# Side-chain swaps in a nanobody against TusD

The target was TusD, a bacterial sulfurtransferase. Its site centred on the helical stretch from Arg65 to Gln74, with loop residues such as Phe61, Asp62, Gln107 and Pro108 nearby.

Target sequence: MSALKYCLLVTGPAYGTQQASSAYQFAQAVVGAGHHLVSIFFYREGVLNANQLTAPASDEFDLVRAWQQLAAEQAVTLNVCVAAALRRGITDQHEAEQLNLAAANLQPGFTLSGLGALAEATLTCDRMVQF

Starting nanobody: EVQLVESGGGQVETGGSLRLSCQASGSPISLYTVAWFRQRPGKEREFVATIAQITGRKTYGSSVKGRFTISRDNAKSTVYLQMNSLKPEDTAVYYCYAFNPYSGSWGQGTQVTVSS

Numbering runs sequentially along each chain, not by an antibody scheme. Every structure and binding effect here was computed, not measured. Each variant was built on and compared with the reference, meaning the best design up to that point.

## The helix end and the CDR3 loop

For the variant changing arginine 57 to tyrosine in CDR2, predicted affinity declined sharply. Arg57 had hydrogen-bonded to the backbone of target Ala72 and rested against Ala75, and the variant had no reliable placement. Arginine's long, flexible donor suits exposed carbonyls at a helix end, which a stiff ring probably could not reach as well.

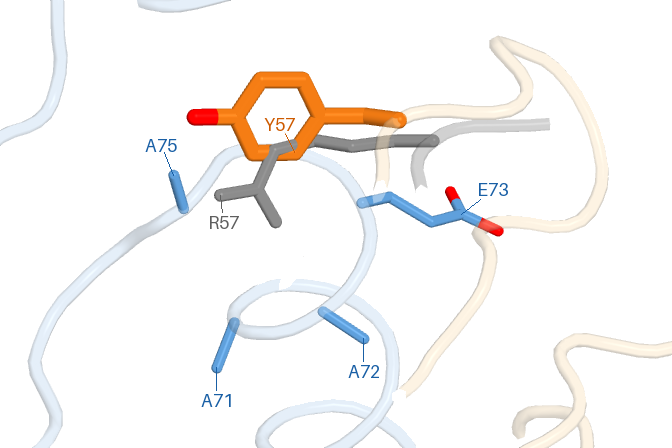
Arginine 57 to tyrosine, with the old side chain gray, the new one orange, and target Ala71, Ala72, Glu73 and Ala75 blue. Each close-up shows one of several predicted models, with close polar atoms joined by dashes; some don't hold up in repeat predictions, and the text doesn't count them.

With serine 103 to threonine in place in CDR3, the binder was predicted to fall far short of the reference. Ser103 had only grazed target Arg65, so contacts hardly explain why the modelled complex became uncertain. Threonine's branching may have restricted the loop backbone.

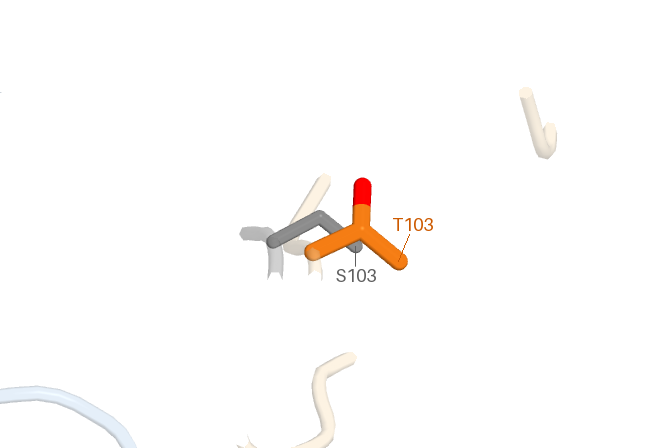
Serine 103 to threonine, with no target residue near enough to draw.

With threonine 33 to phenylalanine in CDR1 and phenylalanine 99 to methionine in CDR3, computed affinity fell steeply. Thr33 had hydrogen-bonded to target Gln69, while Phe99 lay against Gln68 and Gln69. No dependable binding geometry emerged. The pair removed a hydroxyl and a flat packing surface, and either loss could have mattered.

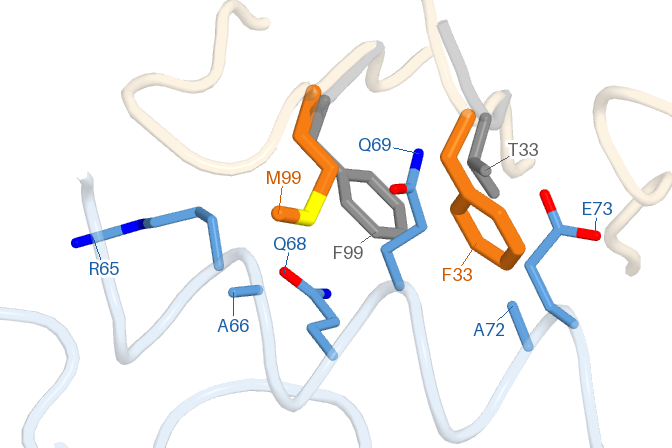
Threonine 33 to phenylalanine and phenylalanine 99 to methionine, overlaid on the reference pose near target Arg65, Gln68 and Gln69.

The variant combining lysine 58 to threonine in CDR2 with phenylalanine 99 to tyrosine outperformed the reference in predicted binding. Position 58 made no lasting target contact in either form. Tyr99 kept the packing on target Gln68 and Gln69 and extended it to Arg65, plausibly because a ring with a polar tip suits these long polar side chains.

Elsewhere, binder Arg57 gained a hydrogen bond to the backbone of target Ala71, and binder Pro101 lost its packing on Gln69. Neither swap was tested alone, and both entered the reference.

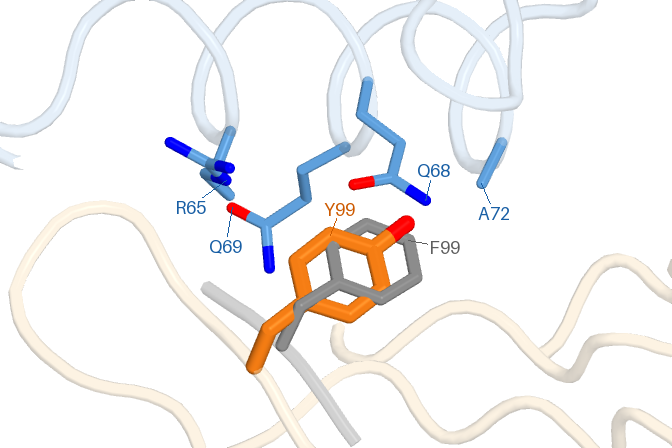
Phenylalanine 99 to tyrosine beside target Arg65, Gln68, Gln69 and Ala72.

## Around target Ala72 and Glu73

After alanine 52 to glutamate in CDR2, predicted affinity was much lower. Ala52 had nestled against target Ala72 and Glu73, whereas the variant could not be placed with confidence. Glutamate likely crowded a tight spot, and its charge beside Glu73 may have added to the cost.

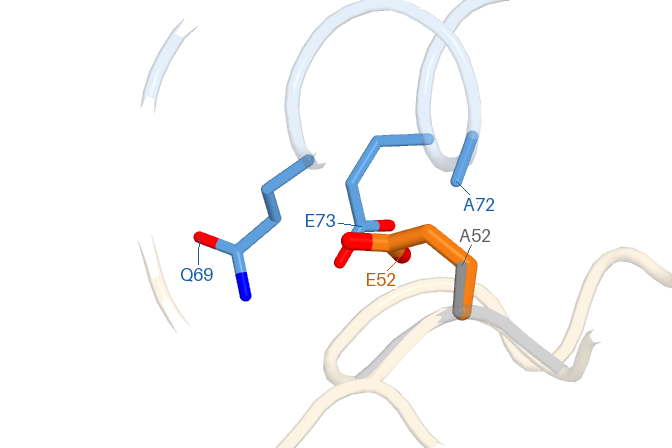
Alanine 52 to glutamate, overlaid on the reference pose with target Gln69, Ala72 and Glu73.

When arginine 57 to isoleucine was paired with proline 101 to glycine in CDR3, modelled recognition deteriorated badly, leaving no convincing complex. Isoleucine cannot replace Arg57's side-chain hydrogen bonds to the backbone of target Ala71 and Ala72. Pro101 had packed against target Phe61 and Ala66 and shared a backbone hydrogen bond with Asp62. Glycine would remove that ring and loosen the loop, so both swaps were suspect.

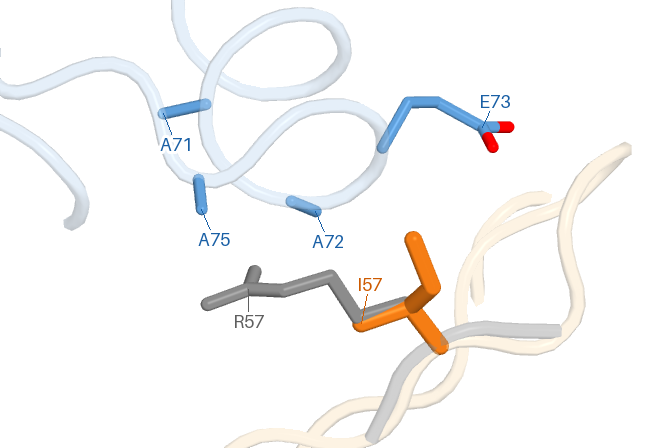
Arginine 57 to isoleucine, overlaid on the reference pose with target Ala71, Ala72, Glu73 and Ala75.

For the variant with isoleucine 54 to threonine in CDR2 and serine 103 to glycine, predicted affinity improved. Ile54 had packed against target Glu73 and hydrogen-bonded to it through the backbone. Thr54 kept that bond and added one from its hydroxyl, a natural partner for a carboxylate.

Ser103 by then had no steady contact, while Gly103 brushed target Asp62 and Arg65, perhaps because the loop could settle closer. The credit could not be divided, and both swaps were carried forward.

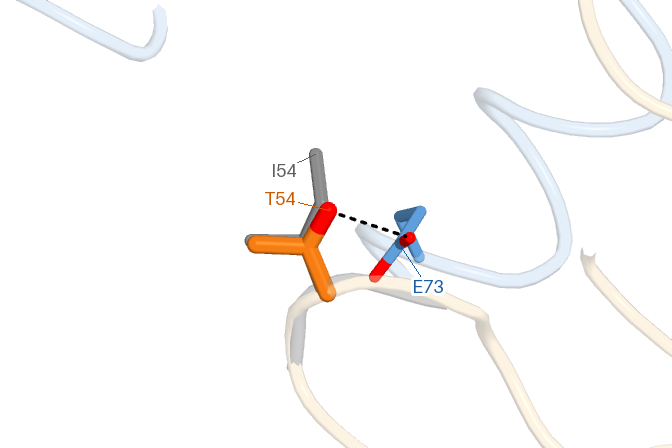
Isoleucine 54 to threonine next to target Glu73.

With alanine 52 to histidine and tyrosine 97 to threonine in place, the binder greatly underperformed the reference in the prediction, and its position was unresolved. Histidine put a ring where alanine's methyl had met target Ala72 and Glu73. Tyr97, in CDR3, had lightly touched target Arg65, Gln68 and Gln107, which threonine was probably too short to reach. Either swap could have been responsible.

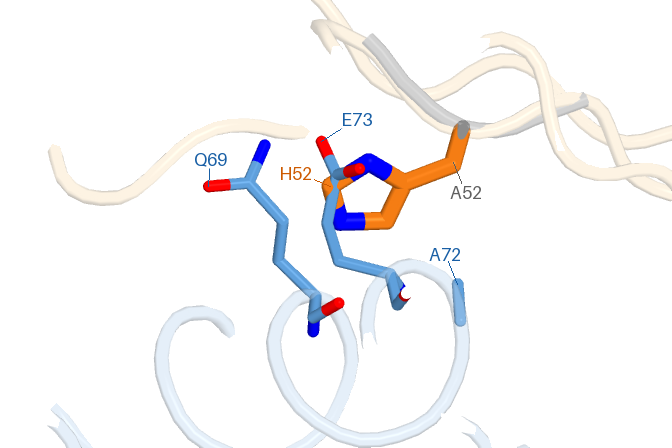
Alanine 52 to histidine, overlaid on the reference pose near target Gln69, Ala72 and Glu73.

## CDR3 and the Phe61 to Arg65 patch

With glycine 103 to arginine introduced, computed affinity fell. Glycine's faint contacts with target Asp62 and Arg65 disappeared, and arginine formed no stable replacement, not even a salt bridge to Asp62. Together with the threonine result, this suggested that the position favored a small, flexible residue.

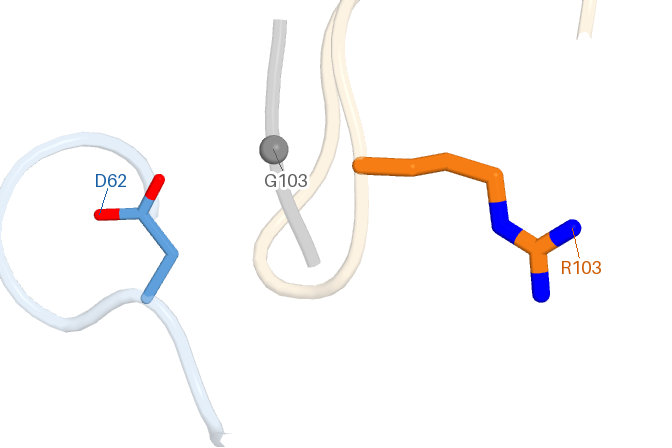
Glycine 103 to arginine near target Asp62.

The variant joining tyrosine 97 to leucine with asparagine 100 to aspartate, both in CDR3, trailed the reference badly in predicted binding. Tyr97 had skimmed target Arg65, Gln68 and Gln107, and Asn100 had skimmed Arg65 and Gln69. Such light contacts do little to explain why no trustworthy pose remained, though either swap might have disturbed the loop's shape.

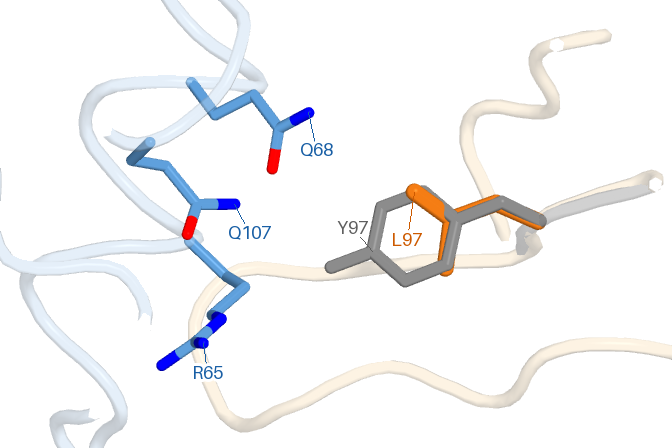
Tyrosine 97 to leucine, overlaid on the reference pose with target Arg65, Gln68 and Gln107.

After isoleucine 29 to leucine in CDR1 and proline 101 to valine, predicted affinity was far lower, with no settled binding mode. Ile29 had no persistent target contact, whereas Pro101 sat against target Phe61 and Ala66. Valine is hydrophobic too, but lacks the ring that may have held the backbone toward target Asp62. An indirect effect of Leu29 could not be excluded.

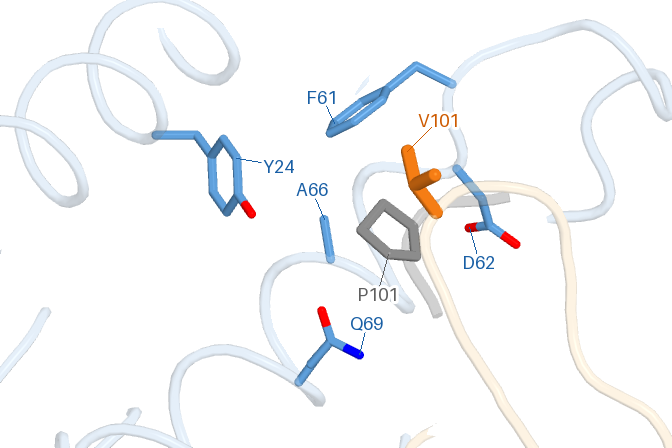
Proline 101 to valine, overlaid on the reference pose near target Tyr24, Phe61, Asp62 and Ala66.

## Both flanks of the target helix

On changing alanine 52 to tyrosine, modelled recognition deteriorated severely. Alanine's close fit against target Ala72 and Glu73 gave way to an uncertain complex. Because neutral tyrosine fared as poorly as glutamate, size seemed a better shared explanation than charge.

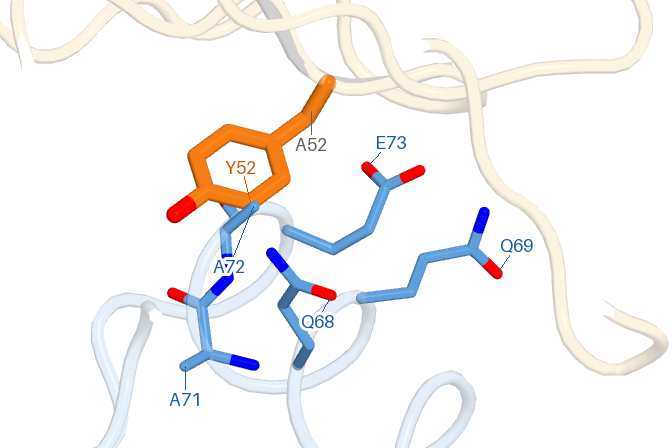
Alanine 52 to tyrosine, overlaid on the reference pose near target Gln69, Ala72 and Glu73.

For arginine 57 to lysine together with proline 101 to methionine, predicted affinity declined heavily, and no reliable arrangement was found. Lysine kept the charge but not the broad guanidinium that had reached the backbone of target Ala71 and Ala72. Methionine put a flexible chain where proline had met target Phe61 and Ala66. The pairing left open whether lysine alone would be tolerated.

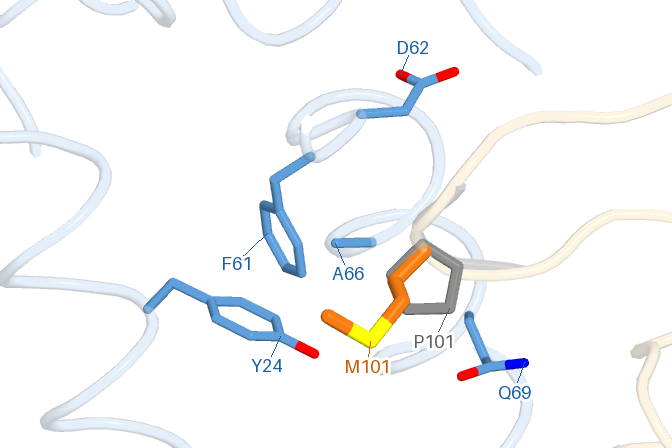
Proline 101 to methionine, overlaid on the reference pose near target Tyr24, Phe61, Asp62 and Ala66.

With tyrosine 102 to arginine in place in CDR3, the binder roughly matched the reference in predicted binding. Packing on target Phe61 was traded for glancing contacts with Ser58 and Asp62. Either the aromatic contact contributed little or a positive charge near this acidic loop compensated. The reference kept Tyr102.

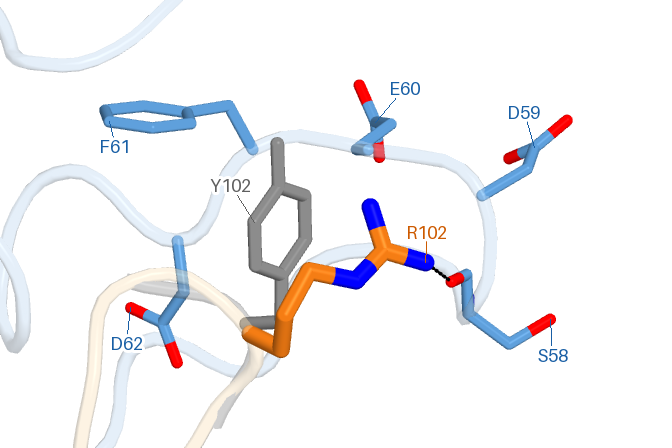
Tyrosine 102 to arginine beside the target loop from Ser58 to Asp62.

With alanine 52 to asparagine and asparagine 100 to glutamine introduced, computed affinity dropped a long way, and the pose became doubtful. Even asparagine may have been too large for alanine's place against target Ala72 and Glu73. Lengthening binder Asn100, which had just reached target Arg65 and Gln69, could also have contributed.

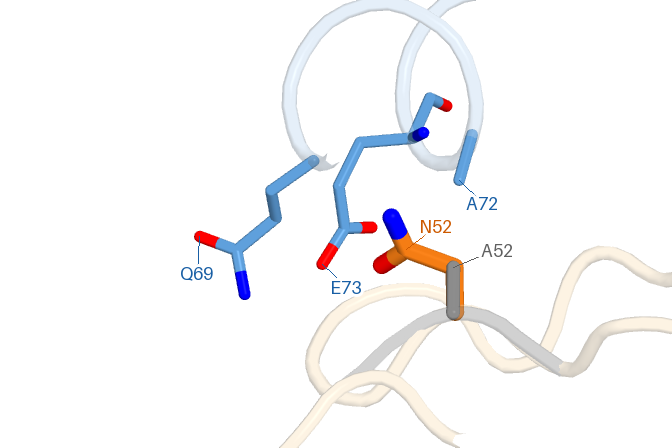
Alanine 52 to asparagine, overlaid on the reference pose with target Gln69, Ala72 and Glu73.

The variant changing glycine 104 to glutamine in CDR3 surpassed the reference in predicted binding. Gly104 had made no steady target contact, but Gln104 lay along target Arg65 and hydrogen-bonded to it. Glutamine offers reach and an amide oxygen that can accept a bond from arginine, which likely explained the gain. This swap joined the reference.

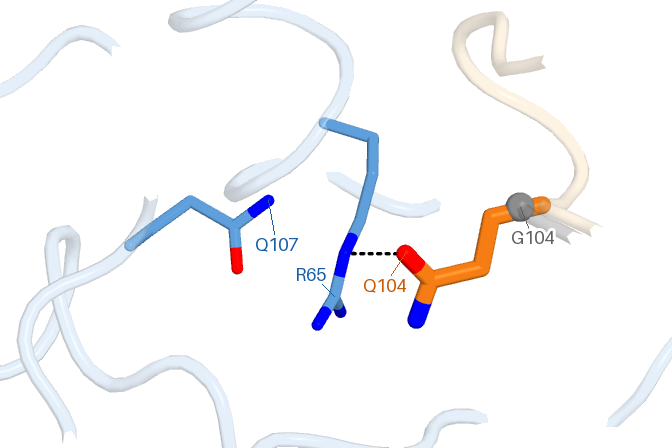
Glycine 104 to glutamine with target Arg65 and Gln107.

After threonine 33 to isoleucine and arginine 57 to tyrosine, predicted affinity was much lower, with no credible placement. Isoleucine lacked the hydroxyl that had bonded to target Gln69, and tyrosine replaced the arginine bonded to the backbone of target Ala71 and Ala72. Tyr57 alone had been very costly in the starting design, so this said little about Ile33.

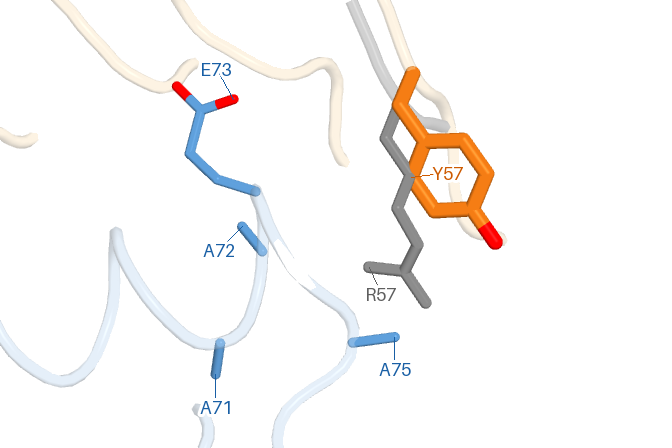
Arginine 57 to tyrosine, overlaid on the reference pose with target Ala71, Ala72, Glu73 and Ala75.

## What the TusD surface favors

The best design carried Thr54, Thr58, Tyr99, Gly103 and Gln104. It was predicted to bind far better than the start, with a confidently modelled interface.

Final nanobody: EVQLVESGGGQVETGGSLRLSCQASGSPISLYTVAWFRQRPGKEREFVATIAQTTGRTTYGSSVKGRFTISRDNAKSTVYLQMNSLKPEDTAVYYCYAYNPYGQSWGQGTQVTVSS

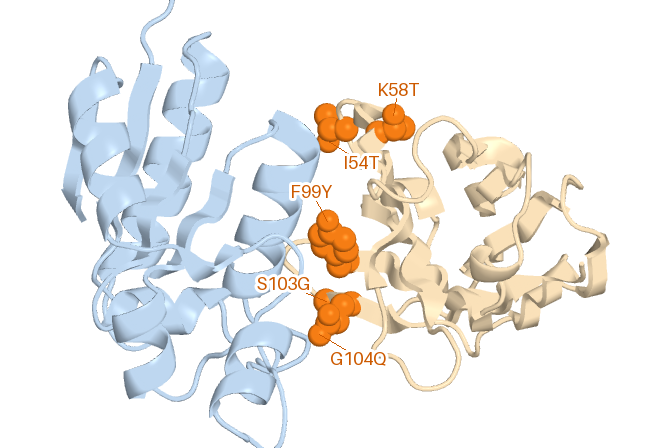
The final complex, with the target pale blue, the binder pale orange and the changed side chains as orange spheres.

At the helix end, the predictions favored a tiny residue at binder position 52 and hydrogen-bond donors around it. Thr54 and Thr55 engaged target Glu73, while Arg57 reached the backbone of Ala71 and Ala72.

Along the helix, they favored polar side chains and polar-tipped rings. Binder Thr33 and Gln53 bonded to target Gln69, Tyr97 bonded to Gln68 and Gln107 in the final model, Tyr99 covered Arg65, Gln68 and Gln69, and Gln104 engaged Arg65. Binder Pro101 met target Phe61, Asp62 and Ala66, while position 102 accepted tyrosine or arginine. The framework contacts, binder Phe37 on target Pro108 and Glu44 on Gln93, went untested.

The predictions argued most directly against bulk at binder position 52, tyrosine at 57, and threonine or arginine at 103. Replacing Thr33, Tyr97, Asn100 or Pro101 also went with large predicted losses, but always alongside another swap, so those warnings are less certain.